# Editing a minibinder against a KOW domain-containing protein

The target is a eukaryotic KOW domain-containing protein.

Target sequence: MSSSLSKDLRAQYRVRAMPIRKDDEVTVVRGAFKGREGKVLTVYRKKYVIHVDKVTRDKASGQTVQVGIHPSNCVISKLYLDKDRKAILARKDRGEKPEKMNVD

Starting binder: SSPEEARAEALRLLRRALELGRENFRAVDKSYAEPIEEAVERGDLREVARLVRMYRRDRRMLAEYVLEDMEEILEAYERQ

Co-folded model of the target and the binder:
Amino acid sequence: MSSSLSKDLRAQYRVRAMPIRKDDEVTVVRGAFKGREGKVLTVYRKKYVIHVDKVTRDKASGQTVQVGIHPSNCVISKLYLDKDRKAILARKDRGEKPEKMNVD
Amino acid sequence: SSPEEARAEALRLLRRALELGRENFRAVDKSYAEPIEEAVERGDLREVARLVRMYRRDRRMLAEYVLEDMEEILEAYERQ
Repeated sequence: MSSSLSKDLRAQYRVRAMPIRKDDEVTVVRGAFKGREGKVLTVYRKKYVIHVDKVTRDKASGQTVQVGIHPSNCVISKLYLDKDRKAILARKDRGEKPEKMNVD
Repeated sequence: SSPEEARAEALRLLRRALELGRENFRAVDKSYAEPIEEAVERGDLREVARLVRMYRRDRRMLAEYVLEDMEEILEAYERQ
């Protein structure tokens, strides 16, 4: 359950995509909520959606609800970094692990 | 509240759900929404329910959250 990294993050880490997690910051790039951005609050792996802070909609009743956003419609604009995340980035770095790259 | 008030409130909420979704309608969504809008305008809740449930089942609108809201409104009304 992954989202693409922003252009800047792809350049910085040499990684195209990362498994999305709580506390990443994302921008919605497709769908009804394109252009919205915020911090990931919850990842619902069974439903294949995330809830993003400040990405909400109003029901006709006046109730404000979180919108389920599919990670394929999101780009990670800021990575939450801890020890485990840095290890994942190091493993996926195309410059450090050439045996995982398929170069013709 | 009276049956007349419950009916008026359901119609008000259905109109509001369409308003809130309209900015996100694509061309295909607009063509499916038009019959629902017309039914709401004439107060035909039976036709609204038929269309909403058929479209939900058949996944005819890309803005599915509008149909979800409308289905909830109709279910609440029917419990009245």

All structures and binding changes here are computational predictions, not measurements.

## 1. L13N and R16Y

In the binder's first helix, L13 and R16 both rest against target A60. What happens when they become asparagine and tyrosine?

Result: The mutant is computed to be strongly unfavorable, so the starting design remains the current lead. No reliable binding pose emerges, and neither edit can be blamed alone.

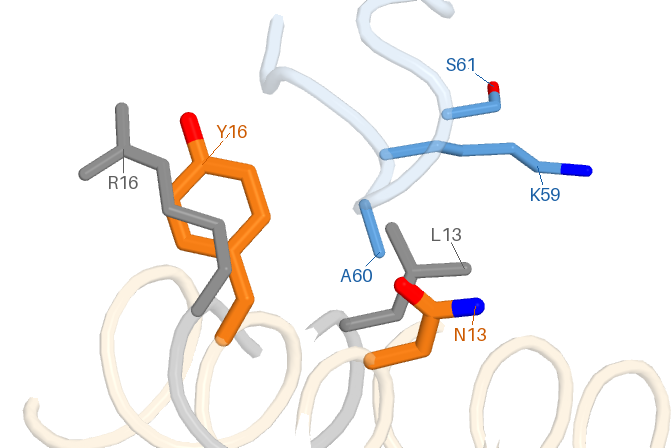
L13N and R16Y near target K59, A60 and S61, with old side chains gray, new ones orange and target residues blue. Here and below, any dashes link polar atoms that lie close in one sampled model; the discussion ignores those that don't recur across predictions.

## 2. L20K and A27V

Along the same helix, L20 lies against target K59, while A27 has no stable contact. How do lysine and valine fare?

Result: The pair is computed to be favorable and becomes the current lead. The pose shifts: K20 touches target K59 and A60, V27 meets target A32, V28 meets target G31 and A32, and S31 hydrogen-bonds to the target's G31 backbone. L13 loosens from target A60. Broader coverage of the target's G31 loop may explain the gain.

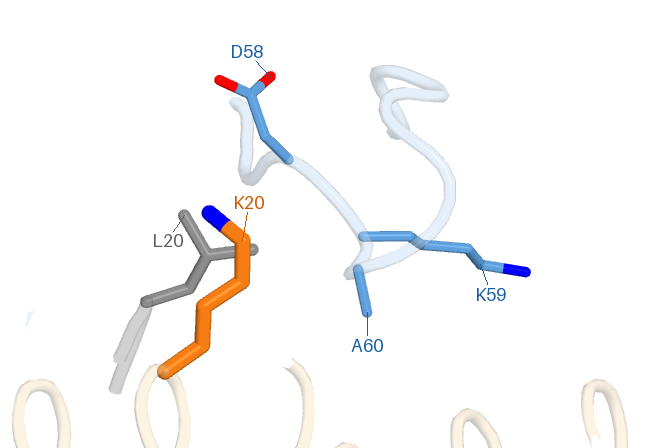
L20K beside target D58, K59 and A60.

## 3. L62A and D69E

In the second helix, L62 touches target A32, while D69 forms a salt bridge with target R57 and touches target K59. What if the leucine shrinks and the acid lengthens?

Result: Together, the edits are computed to be unfavorable. E69 reaches the backbone of target A60 but gives up the salt bridge, and A62 makes no lasting contact. Either loss could matter.

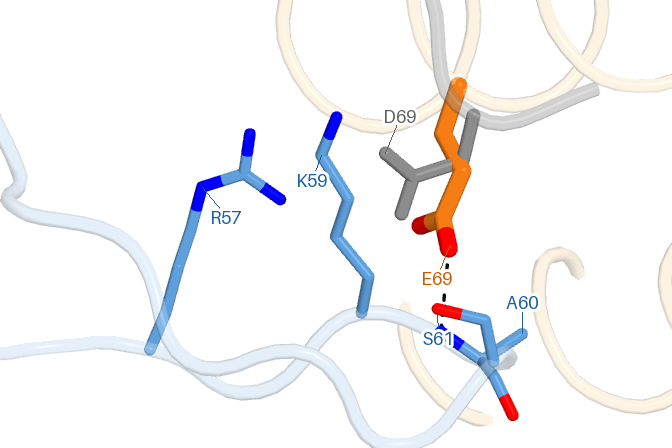
D69E with target R57, K59, A60 and S61.

## 4. R57S

The binder's own R57, in the second helix, leans on target H70 and hydrogen-bonds to target H70 and S72. Can serine take its place?

Result: Serine is computed to be unfavorable. It only grazes target H70, probably being too short for those bonds, and binder M54 loses target R30.

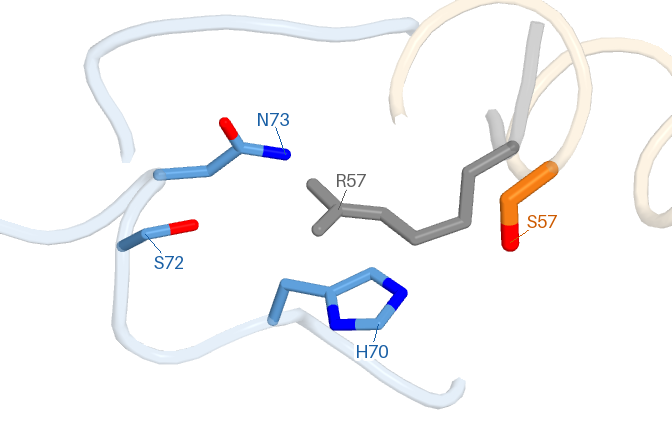
R57S facing target H70, S72 and N73.

## 5. L13F and L62A

L13 now just brushes target A60 and S61, while L62 contacts target A32. What comes of enlarging one and trimming the other?

Result: This combination is computed to be unfavorable. F13 stays peripheral, and A62 again loses target A32. That recurring loss suggests the leucine's nonpolar contact is useful, though no mutant isolates it.

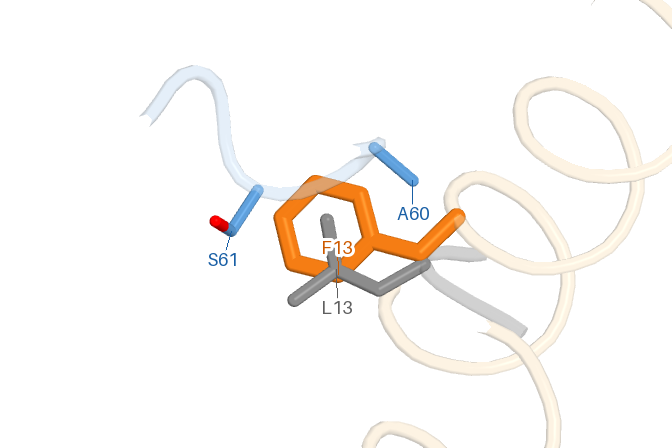
L13F near target A60 and S61.

## 6. V28G and S31Q

V28 sits against target G31 and A32, and S31 hydrogen-bonds to that loop's backbone. How does the interface respond to glycine and glutamine?

Result: The change is computed to be strongly unfavorable, with no dependable pose. Glycine may destabilize the helix, or glutamine may be too long for serine's site.

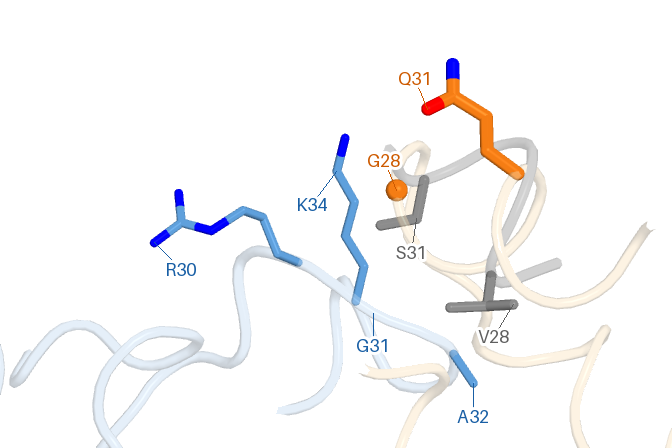
V28G and S31Q, overlaid on the current lead's pose, with target R30, G31, A32 and K34.

## 7. A17V

A17, in the first helix, makes only glancing contact with target A60. What does a branched side chain do here?

Result: Valine is computed to be unfavorable. Its own contact stays faint, while K20 loses target K59 and A60, and D69 loses target K59. The extra bulk may push this loop away.

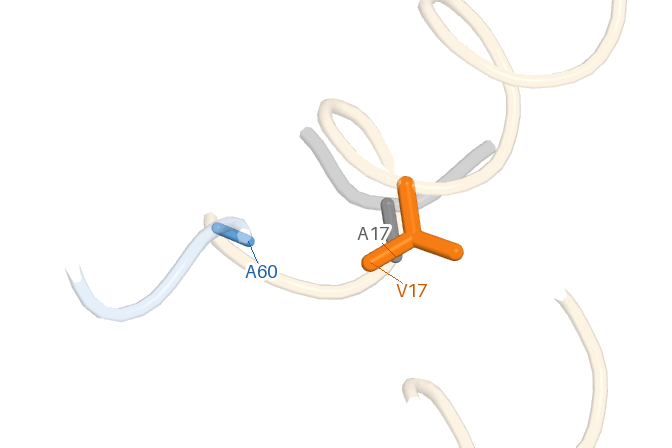
A17V next to target A60.

## 8. Y65Q

Y65, in the second helix, lies against target R57 and V67 and hydrogen-bonds to the backbone of target G68. Can glutamine fill this role?

Result: The edit is computed to be unfavorable. Q65 hydrogen-bonds to target R57 but misses target V67 and G68, suggesting that tyrosine's broad ring and reach both matter.

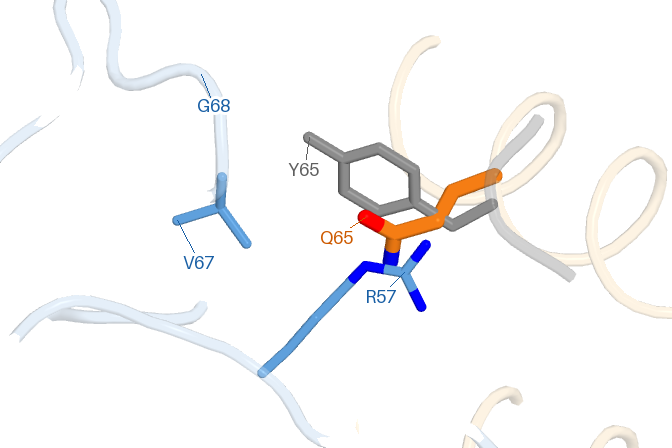
Y65Q among target R57, V67 and G68.

## 9. N24M

N24, in the first helix, skims target A32. What if this polar amide becomes methionine?

Result: Methionine is computed to be favorable and joins the current lead. It only grazes target A32 and F33, so contacts do not clearly explain the gain. It may suit these nonpolar neighbors, or the helix itself, better than asparagine.

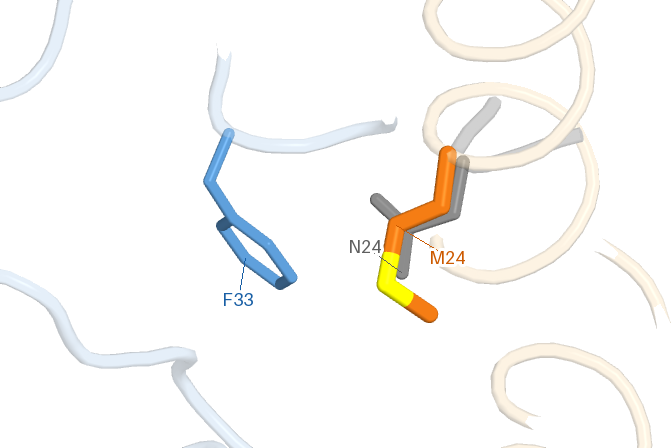
N24M near target F33.

## 10. L13Q and R50Q

L13 brushes target A60 and S61, while R50, in the second helix, sits near the similarly positive target R30. How does glutamine perform at both sites?

Result: The mutant is computed to be unfavorable. Q50 removes the like-charge pairing and Q13 remains marginal, leaving no obvious explanation in the contacts.

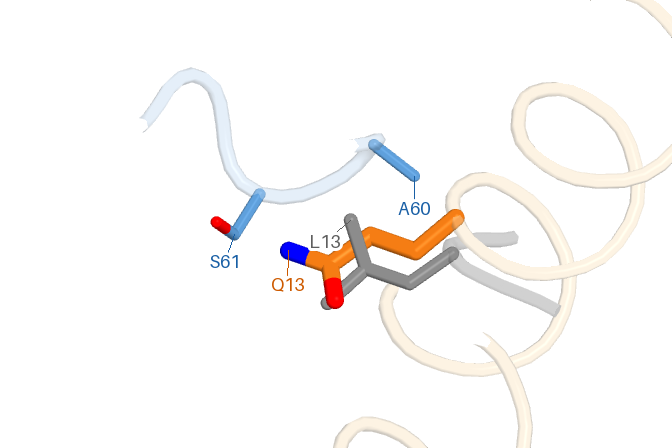
L13Q beside target A60 and S61.

## 11. D58S

Binder D58, in the second helix, hydrogen-bonds to target N73. Can a hydroxyl replace its carboxylate?

Result: The swap is computed to be strongly unfavorable. S58 hardly reaches target N73, and binder R57 loses its hydrogen bond to target H70. The aspartate probably helps organize this polar patch.

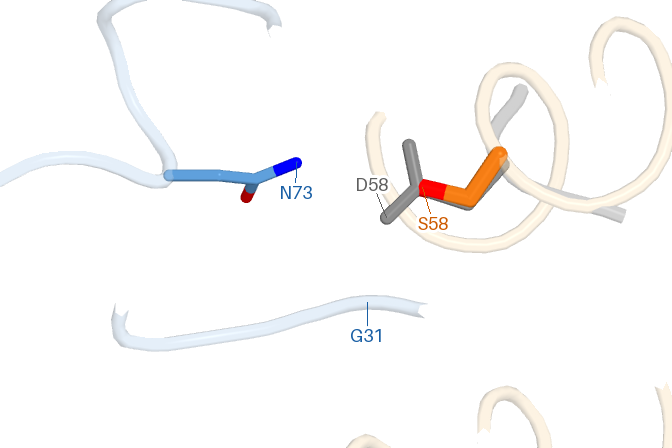
D58S with target G31 and N73.

## 12. R57Y

In the current lead, binder R57 hydrogen-bonds to target H70, S72 and N73. What does an aromatic ring offer instead?

Result: Tyrosine is computed to be unfavorable. It rests against target H70 without making those bonds, so size alone seems insufficient. A new salt bridge from binder E68 to target R57 does not offset the change.

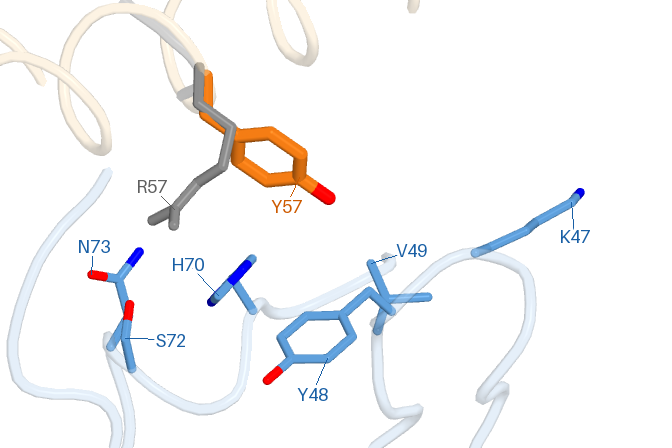
R57Y with target residues including H70, S72 and N73.

## 13. Y32H

Y32, in the first helix, lies against target R30 and hydrogen-bonds to target N73. Will a smaller ring serve?

Result: Histidine is computed to be unfavorable. It keeps the contact with target R30 but loses the hydrogen bond, probably because it lacks tyrosine's reach.

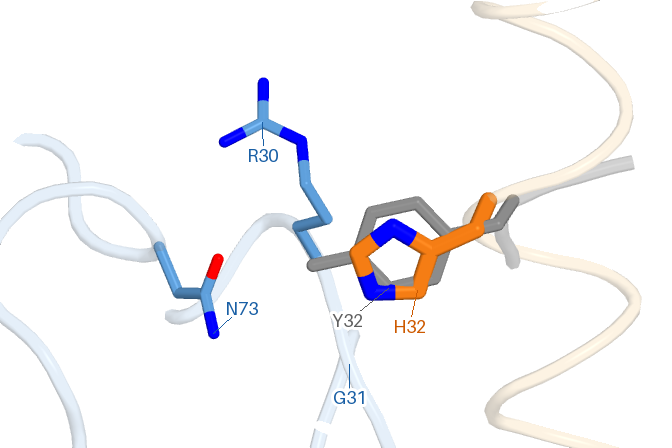
Y32H near target R30, G31 and N73.

## 14. R57A and D69E

Binder R57 bonds to target H70, S72 and N73, while D69 pairs with target R57 and contacts target K59 and A60. What follows from alanine and glutamate here?

Result: These edits are computed to be strongly unfavorable. A57 loses the arginine's contacts, whereas E69 keeps the aspartate's, this time including the salt bridge. That points toward the missing arginine, although the edits are not separated.

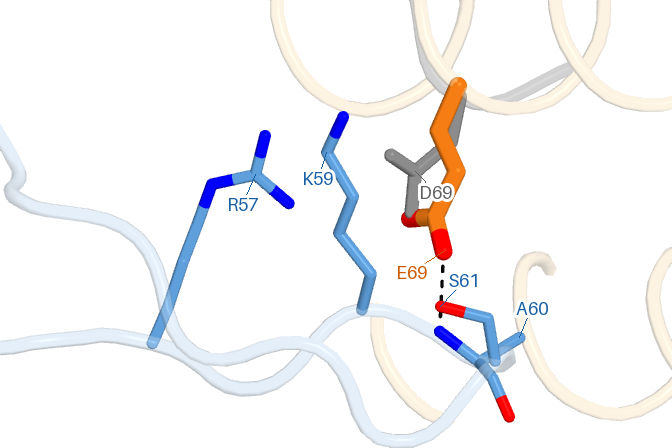
D69E beside target R57, K59, A60 and S61.

## 15. R57K and D69N

Lysine preserves the positive charge facing target H70, and asparagine preserves the shape of the acid facing target R57. Are these similarities enough?

Result: The pair is computed to be strongly unfavorable. K57 finds no stable partner, and neutral N69 retains only target K59. Arginine's branched hydrogen-bonding tip and aspartate's charge may both be important.

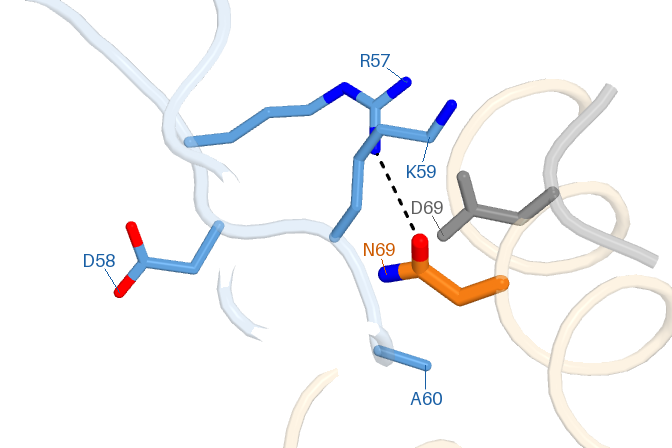
D69N with target R57, D58, K59 and A60.

## 16. Y32D

Y32 spans target R30 and N73. Could an acid pair with that arginine?

Result: Aspartate is computed to be strongly unfavorable, and no trustworthy pose appears. Alongside the milder histidine outcome, this suggests that ring packing matters more here than opposite charge.

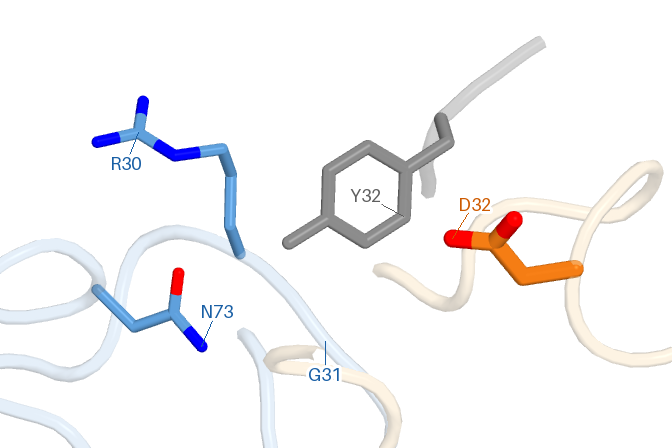
Y32D, overlaid on the current lead's pose, with target R30, G31 and N73.

## 17. A17L

A17 still sits at the fringe of target A60. How does leucine fit?

Result: Leucine is computed to be strongly unfavorable. It gains no lasting contact, while R16 loses its packing against target A60 and K20 loses target D58 and K59. As with valine, added bulk seems to disturb neighboring contacts.

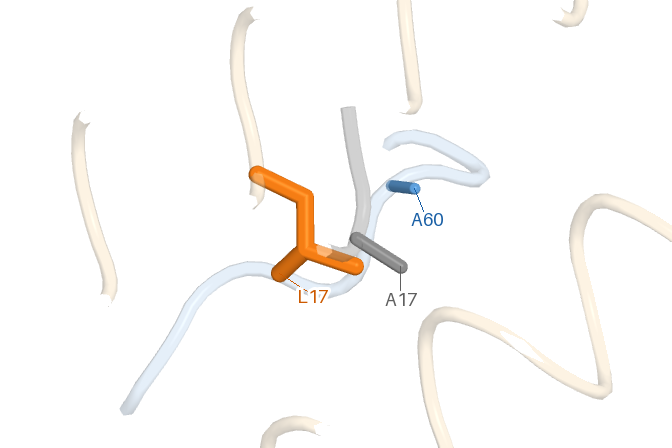
A17L near target A60.

## 18. V28S

V28 rests against target G31 and A32. What happens with a small polar side chain?

Result: Serine is computed to be favorable and is kept. It retains valine's contacts, while M24 settles against target A32 and S31 shifts its packing from target G31 to R30. Binder R57 loses its bond to target N73. The smaller side chain may let the helix sit more snugly on the loop.

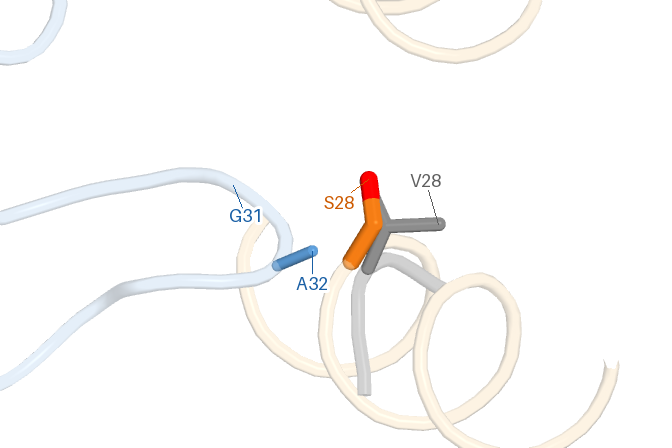
V28S against target G31 and A32.

## What this target wants

The best design carries L20K, N24M, A27V and V28S. It is computed to be far more favorable than the start, with a confidently predicted interface.

Final binder: SSPEEARAEALRLLRRALEKGREMFRVSDKSYAEPIEEAVERGDLREVARLVRMYRRDRRMLAEYVLEDMEEILEAYERQ

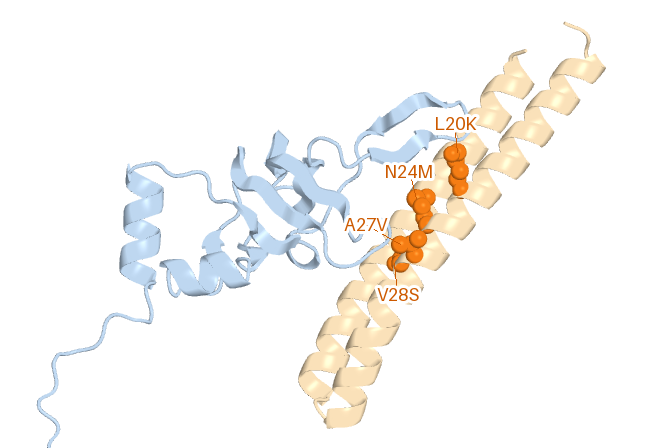
The final complex, with the target pale blue, the binder pale orange and side chains that differ from the start as orange spheres.

The predictions favor specific hydrogen-bonding partners for target H70, S72 and N73: arginine at binder position 57, aspartate at 58 and tyrosine at 32, whose ring also covers target R30. Around target R57, they favor tyrosine at 65 and probably a salt-bridging aspartate at 69. Binder R16, K20 and E72 engage target K59 or A60, though none is tested alone.

At the target's G31 loop, the predictions favor methionine at binder position 24 and a small serine at 28. Binder V27, S31 and L62 also line this loop, with support only from paired edits.

They argue against enlarging binder A17, replacing Y32 or Y65 with shorter side chains, or giving up the hydrogen bonds of binder R57 and D58.